An arginine juts from a helix of the target, with a glutamate one turn before it and an isoleucine one turn after, placing positive charge, negative charge and hydrocarbon side by side. The target is an HTH cro/C1-type domain-containing protein from Bdellovibrionota, possibly just one domain of it, and the binder is a nanobody.

Target sequence: MKQDAKYDKKLKEFGMRVRSIREAKGWTLEQTEDYGWSNWQHLQKIESGKNVTLATIFKICEVFKIDPQTLFKD

Starting nanobody: QVQLQESGGGLVQAGGSLRLSCAASGSTSNIKGVDWDRQAPGKQRELVATIGPSGSTYYADSVKGRFTISRDNAKNTVYLQMNSLKPEDTAVYYCNALVRVGDRLFKIYWGQGTQVTVSS

Modelled complex:
């Protein structure tokens, strides 16, 4: 929790990239479950800056069919 | 802006091969992945194959082992080699590119599509 607050800006930026890619694909949060995501409310929190595990990053990449590097600042 | 132009579609007998090309122009350095999708009459568009900037690939189960996606960076062109074609592969094939247009902003650009018809 305290560690999350230290990185809050970076977590929000990560979430904004996830959201932007979802929106570019034309997917609603609910529709992501049609492509393999398990809980759209979890994705909503991620898009708002909730911290994630590395495993969750790999799951995002599987569902969205993207390279992990796309989710990070160039 | 990125513009995409597909080519290489046509009529082919079952068991035959075709090579589709997707030529990109414009701000191509910001492309973060290129997909081939297809849409058969009366069906939903489906993802066929993806290639990322690191060269990582994904294939739909229905095409694994028969289709190969590849890239020629010098020509800004992505290819889909389609072997062992089946009538079920008949569709309009579209390329699309995921493009970074800002630090946190992405867009997808689509080509016009190329028809592939596989006769039995």
């Amino acid at each position: 929790m305290k560690q999350d607050a230290k990185y809050d800006k970076k977590l929000k930026e990560f979430g904004m990239r996830v959201r932007s890619i979802r929106e570019a694909k034309g997917w609603t949060l609910e529709q992501t479950e049609d492509y393999g995501w398990s809980n759209w409310q979890h994705l909503q929190k991620i898009e708002s800056g909730k911290n994630v595990t590395l495993a969750t990053i790999f799951k995002i990449c599987e569902v969205f069919k993207i390279d992990p590097q796309t989710l990070f600042k160039d | 802006q990125v513009q995409l132009q597909e080519s290489g579609g046509g009529l082919v007998q079952a068991g035959g091969s075709l090579r589709l090309s997707c030529a990109a122009s414009g701000s191509t350095s910001n492309i973060k992945g290129v997909d081939w999708d297809r849409q058969a009459p009366g069906k939903q568009r489906e993802l066929v194959a993806t290639i990322g900037p690191s060269g990582s690939t994904y294939y739909a189960d229905s095409v694994k082992g028969r289709f190969t996606i590849s890239r020629d960076n010098a020509k800004n062109t992505v290819y889909l080699q389609m072997n062992s074609l089946k009538p079920e592969d008949t569709a309009v094939y579209y390329c699309n590119a995921l493009v970074r247009v800002g630090d946190r902003l992405f867009k997808i650009y689509w080509g016009q599509g190329t028809q592939v018809t596989v006769s039995s």

Every structure and binding outcome here is a computer prediction, and none has been measured. Residues are numbered sequentially along each chain, not by an antibody scheme. Replacements are always in the binder, and each variant is built on and compared with the running best, initially the starting nanobody.

Is glutamine in place of Tyr58, a CDR2 residue resting against the target's Lys65, favourable for binding? No, it is predicted to be unfavourable. The glutamine only grazes the target's Cys61, Lys65 and Ile66, probably because an amide offers the lysine's hydrocarbon stem less surface than an aromatic ring does.

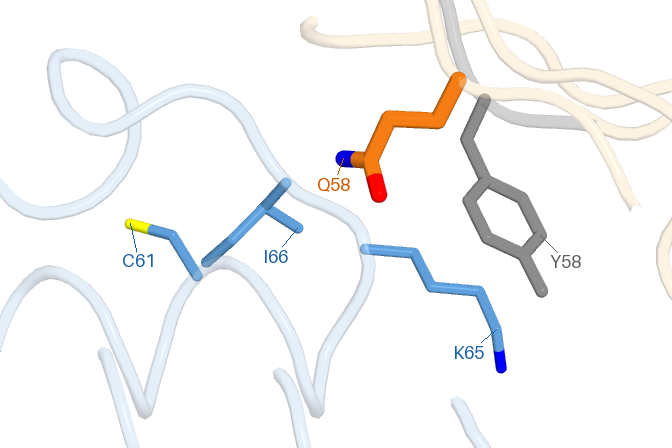
Glutamine (orange) in place of Tyr58 (gray), with the target's Cys61, Lys65 and Ile66 in blue. In every panel, a dashed line is a polar contact in that particular model; the discussion ignores those that don't recur across predictions.

In CDR3, Leu98 lies against the target's Ile21, while Leu105 just brushes its Ser20. Is it true that lysine in place of Leu98, with arginine in place of Leu105, changes little? False; predicted binding deteriorates greatly, and no reliable complex emerges. A charge beside hydrophobic Ile21 is a likely cause, though the two effects cannot be separated.

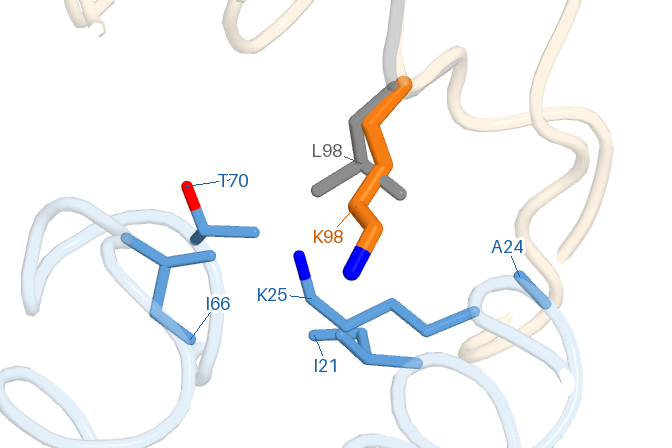
Lysine in place of Leu98, overlaid on the earlier pose near the target's Ile21, Ala24 and Lys25.

The binder's Ile108, also in CDR3, covers the target's Ala24 and Lys25. With valine in place of Ile108 and isoleucine in place of the lightly touching Leu105, is binding up, down or flat? Far down, in the prediction. Valine keeps only Ala24, and the binder's Lys32 and Asp103 lose their salt bridges to the target's Asp74 and Arg17, respectively. These mild replacements may together shift the loop, but neither can be blamed alone.

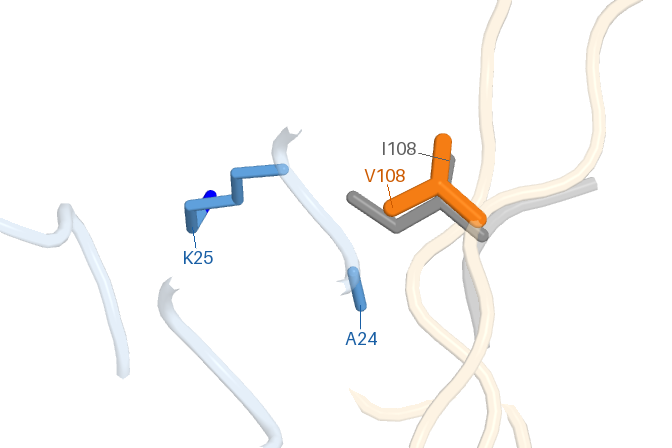
Valine in place of Ile108, beside the target's Ala24 and Lys25.

Would glutamate in place of Tyr58 and aspartate in place of Leu98 be favourable, where the old residues meet the target's Lys65 and Ile21? No, the pair is predicted to be strongly unfavourable, leaving the binder's placement uncertain. An acid near a lysine looks attractive, but any benefit is probably outweighed by lost packing and the cost of stripping water from aspartate.

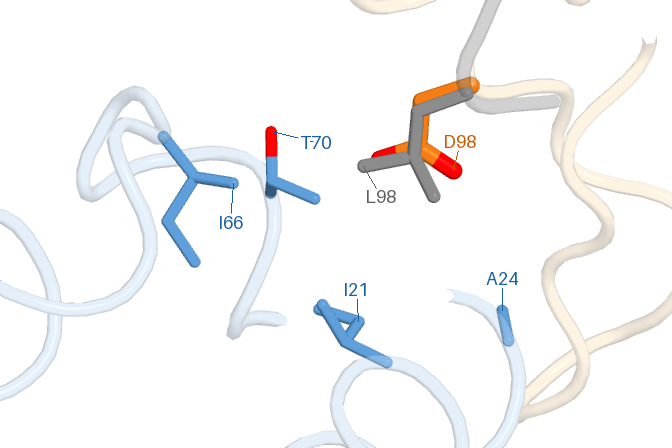
Aspartate in place of Leu98, overlaid on the earlier pose near the target's Ile21, Ile66 and Thr70.

True or false: threonine in place of Leu98 and tyrosine in place of Leu105, which add no charge by the target's Ile21 and Ser20, make little difference? False; computed binding falls steeply, with no trustworthy arrangement of the two proteins. Threonine may be too short and polar to stand in for leucine, although the bulky tyrosine could contribute.

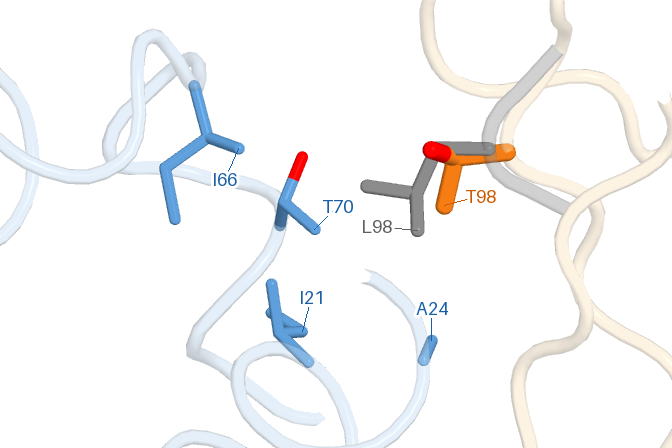
Threonine in place of Leu98, overlaid on the earlier pose near the target's Ile21 and Ala24.

In CDR1, Lys32 leans on the target's Thr70 and forms a salt bridge with its Asp74. Does proline in place of Lys32 send binding up or down, or leave it flat? Sharply down, by prediction, and the binder finds no convincing position. Proline has no polar side chain to offer and restricts the backbone, which may distort the loop.

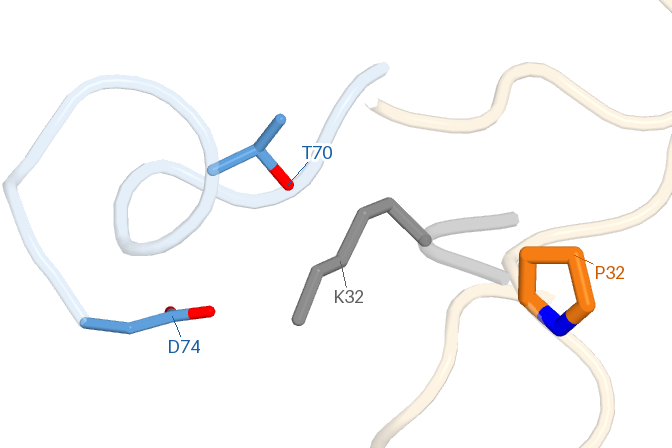
Proline in place of Lys32, overlaid on the earlier pose with the target's Thr70 and Asp74.

The binder's Asp35 and Gly52 scarcely reach the target's Lys25 and Asp67, respectively. Is asparagine in place of Asp35, with histidine in place of Gly52, favourable? No, the prediction is unfavourable. The nanobody sits differently: Asn35 has no steady partner, while His52 lies against the target's Met16, Arg19 and Glu23 and hydrogen bonds to its Ser20. These new contacts apparently do not repay leaving the earlier arrangement.

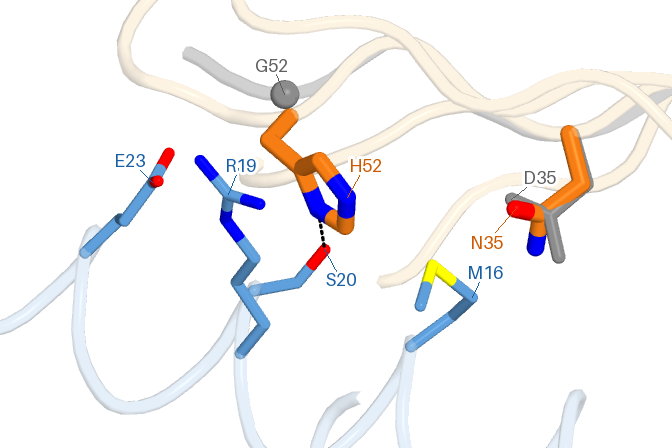
Histidine in place of Gly52 and asparagine in place of Asp35, with the old binder overlaid on the new pose by the target's Met16, Arg19, Ser20 and Glu23.

Is it true that arginine in place of Tyr58, the ring against the target's Lys65, hardly matters? False; expected binding becomes much weaker, and no dependable pose is found. Arginine removes the ring and brings a positive charge toward the lysine, which may explain why it fares worse than glutamine.

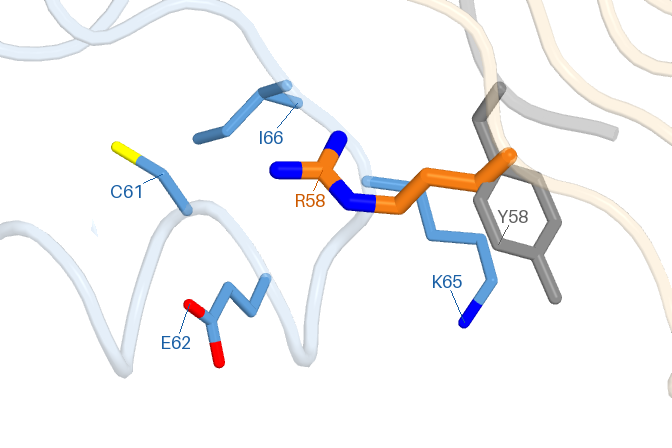
Arginine in place of Tyr58, with the target's Cys61, Glu62, Lys65 and Ile66.

Glutamate in place of Lys32 reverses the charge of a residue that touches the target's Thr70 and pairs with its Asp74. Is binding up, down or flat? Up, in the prediction, and this variant becomes the running best. Glu32 hydrogen bonds to Thr70 and forms a salt bridge with the target's Lys73. The binder's Arg100 gains a hydrogen bond to that lysine's backbone but loses its own salt bridge to Asp74. A hydrogen bond acceptor seems to suit this spot better than a positive charge.

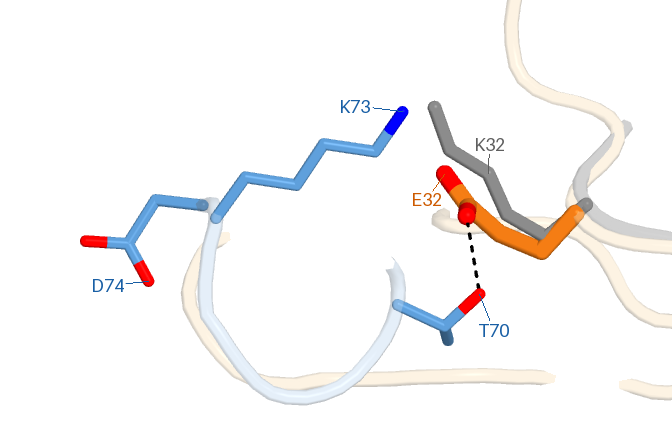
Glutamate in place of Lys32, with the target's Thr70, Lys73 and Asp74.

Could phenylalanine in place of Lys107, a CDR3 residue that merely skims the target's Ala24, be favourable? No, it is modelled as unfavourable. The ring makes no more contact than the lysine, while the binder's Leu98 loses its packing with the target's Ile21. The effect is probably indirect, through the way CDR3 sits.

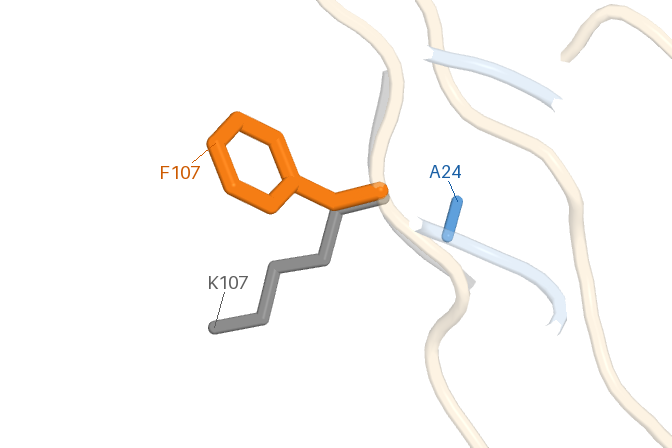
Phenylalanine in place of Lys107, near the target's Ala24.

The binder's Phe106 nestles among the target's Arg17, Ser20, Ile21 and Thr70, and Glu32 hydrogen bonds to that threonine. True or false: leucine in place of both Glu32 and Phe106 has little effect? False; predicted binding deteriorates severely, and the complex cannot be placed with confidence. Losing either the polar contact or the broad ring could be responsible.

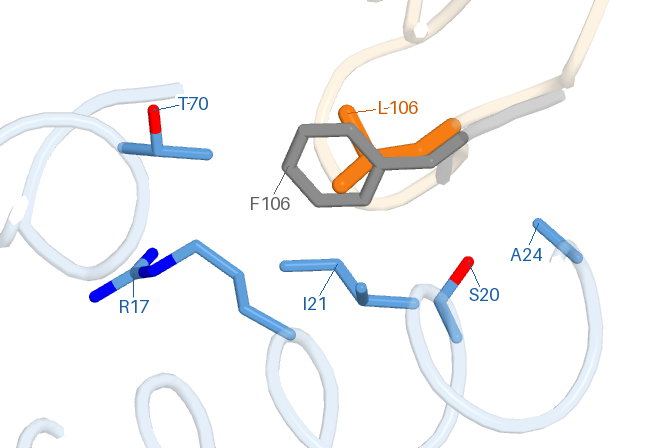
Leucine in place of Phe106, overlaid on the earlier pose among the target's Arg17, Ser20, Ile21 and Thr70.

Up, down or flat: how does leucine in place of Lys107, at the fringe of the target's Ala24, affect binding? The prediction is far down. Leucine still only skims Ala24, and the binder's Arg100 no longer rests on the target's Asp74. The contacts do not explain so large a fall, though both hydrophobic replacements here fare worse than lysine.

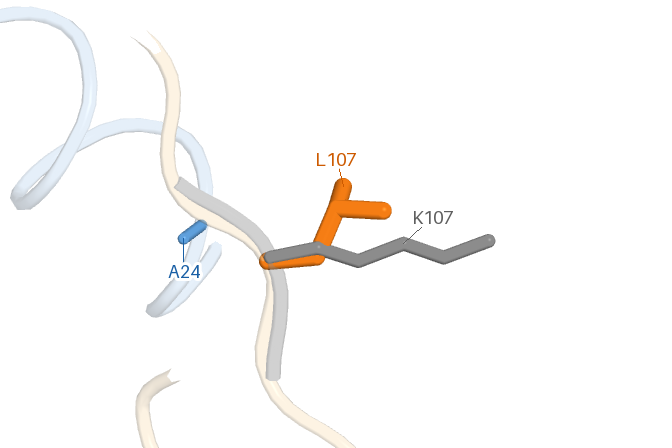
Leucine in place of Lys107, near the target's Ala24.

The binder's Gly55 lightly touches the target's Asp67, and Ile108 covers the target's Ala24 and Lys25. Is glutamate in place of Gly55, with arginine in place of Ile108, favourable? No, it is computed to be very unfavourable. Arg108 lies against Lys25, Glu55 stays at the edge of Asp67, and the binder's Leu98 slips off the target's Ile21. Each replacement brings like charges toward each other, so repulsion is a plausible cause.

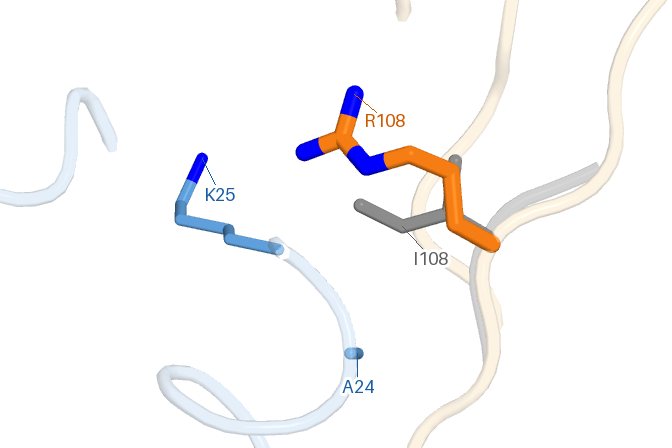
Arginine in place of Ile108, beside the target's Ala24 and Lys25.

In the running best, Pro53 of CDR2 contacts the target's Asp67 and Gln69. Is it true that glycine in place of Pro53, with valine in place of Phe106 over the target's Ile21, changes little? False; modelled binding is much poorer, with no settled pose. Glycine may loosen CDR2, and valine is probably too small to span the surface the ring covers.

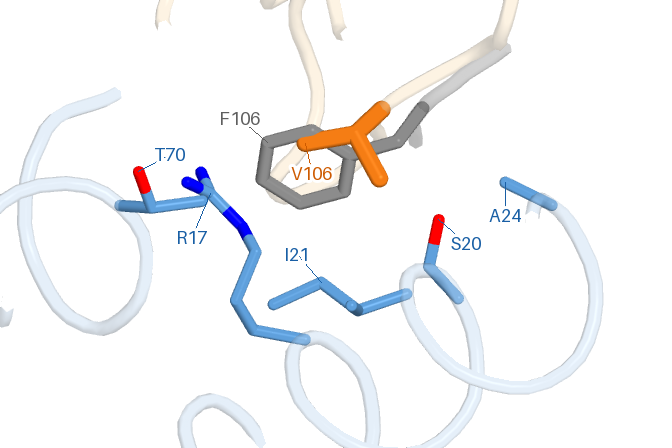
Valine in place of Phe106, with the target's Arg17, Ser20, Ile21 and Thr70.

Take phenylalanine in place of Leu105, which brushes the target's Ser20, and proline in place of Ile108, which covers its Ala24 and Lys25. Is binding up, down or flat? Steeply down, by computation. The new ring adds no real contact, and proline keeps only Ala24. Proline may also strain the CDR3 backbone, though its share of the loss is unknown.

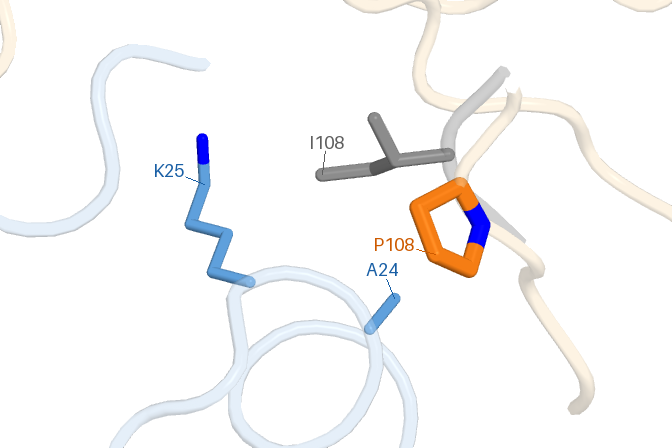
Proline in place of Ile108, beside the target's Ala24 and Lys25.

Are leucine in place of Gly52 and asparagine in place of Leu105 favourable, given that the old residues hardly meet the target's Asp67 and Ser20? Yes, the pair is predicted to be favourable, and both join Glu32 in the running best. Leu52 settles against the target's Lys65, Ile66 and Asp67, although the binder's Pro53 and Ser56 give up their contacts with Asp67. Asn105 remains peripheral. The new packing is a plausible source of the gain, but neither replacement is tested alone.

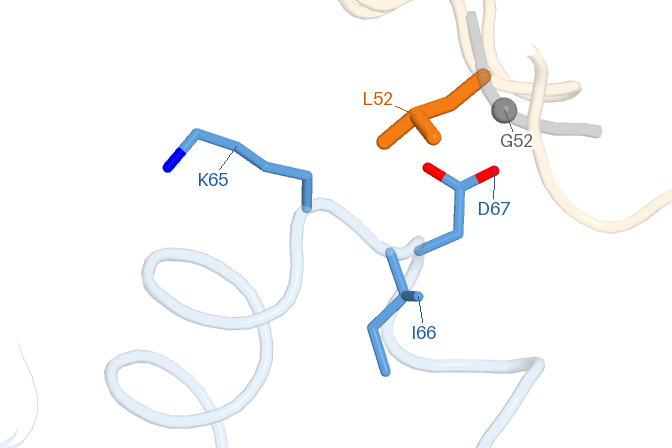
Leucine in place of Gly52, with the target's Lys65, Ile66 and Asp67.

True or false: isoleucine in place of Tyr58 and aspartate in place of Leu98, the partners of the target's Lys65 and Ile21, leave binding much as it is? False; predicted binding drops heavily, and no credible complex forms. Every variant replacing Leu98 with something polar has fared this way, suggesting a need for hydrocarbon there, although each carries a second replacement.

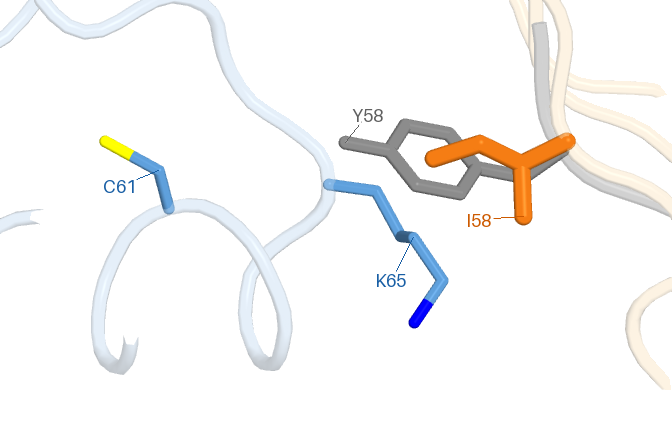
Isoleucine in place of Tyr58, overlaid on the earlier pose with the target's Cys61 and Lys65.

The binder's Arg104 lies along the target's Glu13, Met16 and Arg17, forming salt bridges with its Glu13 and Asp74. With threonine in place of Arg104, and valine in place of Ile108 over the target's Ala24 and Lys25, is binding up, down or flat? Up, in the prediction, and both replacements enter the running best.

Thr104 gives up the salt bridges but keeps the packing and a backbone hydrogen bond to the target's Ser20. The binder's Asp103 regains a backbone hydrogen bond to Arg17, while Glu32 loses its salt bridge to the target's Lys73. Less positive charge beside Arg17 may help. Val108 now reaches both Ala24 and Lys25, unlike in the earlier valine variant, so its fit seems to depend on the surrounding sequence.

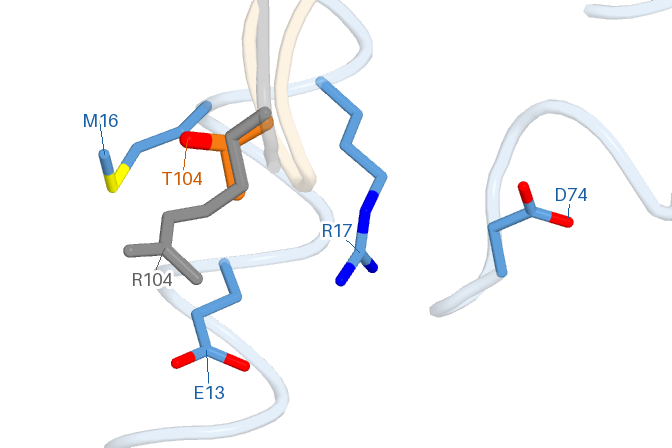
Threonine in place of Arg104, with the target's Glu13, Met16, Arg17 and Asp74.

Is asparagine in place of Glu32, which touches and hydrogen bonds to the target's Thr70, favourable? It is predicted to be neutral, neither helpful nor harmful, so the running best keeps glutamate. Asparagine makes the same contacts, suggesting that at this stage the hydrogen bond matters more than the negative charge.

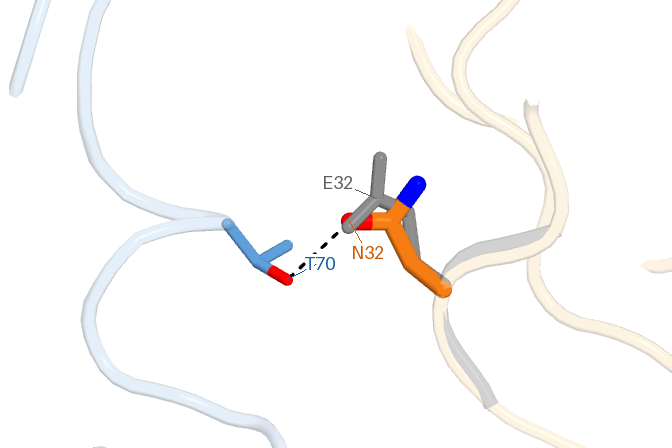
Asparagine in place of Glu32, beside the target's Thr70.

The best design overall carries glutamate in place of Lys32, leucine in place of Gly52, threonine in place of Arg104, asparagine in place of Leu105 and valine in place of Ile108. It is predicted to bind far better than the starting nanobody, with a confidently modelled interface.

Final nanobody: QVQLQESGGGLVQAGGSLRLSCAASGSTSNIEGVDWDRQAPGKQRELVATILPSGSTYYADSVKGRFTISRDNAKNTVYLQMNSLKPEDTAVYYCNALVRVGDTNFKVYWGQGTQVTVSS

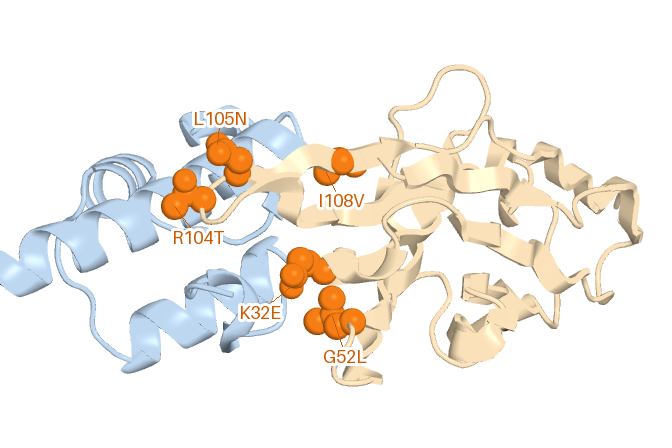
The whole final complex, with the target in pale blue, the binder in pale orange and the side chains that differ from the start as orange spheres.

Along the target's helix from Glu13 to Lys25, the predictions favour hydrophobic side chains from the binder's CDR3: Leu98 against Ile21, the ring of Phe106 across Arg17 and Ile21, and valine or isoleucine at 108 over Ala24 and Lys25. Around them, the binder's Asp103 and Arg100 pair with the target's Arg17 and Asp74, and small polar residues are accommodated at binder positions 104 and 105. At the target's loop from Lys65 to Asp67, the favoured design uses Tyr58 and Leu52 for packing and Ser54 for hydrogen bonds. Binder position 32 does best with a side chain that hydrogen bonds to the target's Thr70, whether acid or amide.

The predictions argue against replacing the binder's Tyr58 with glutamine or arginine, putting proline at 32, or making 107 hydrophobic. Less certainly, because the evidence comes from paired replacements, they also discourage polar residues at 98, smaller side chains at 106, and arginine or proline at 108.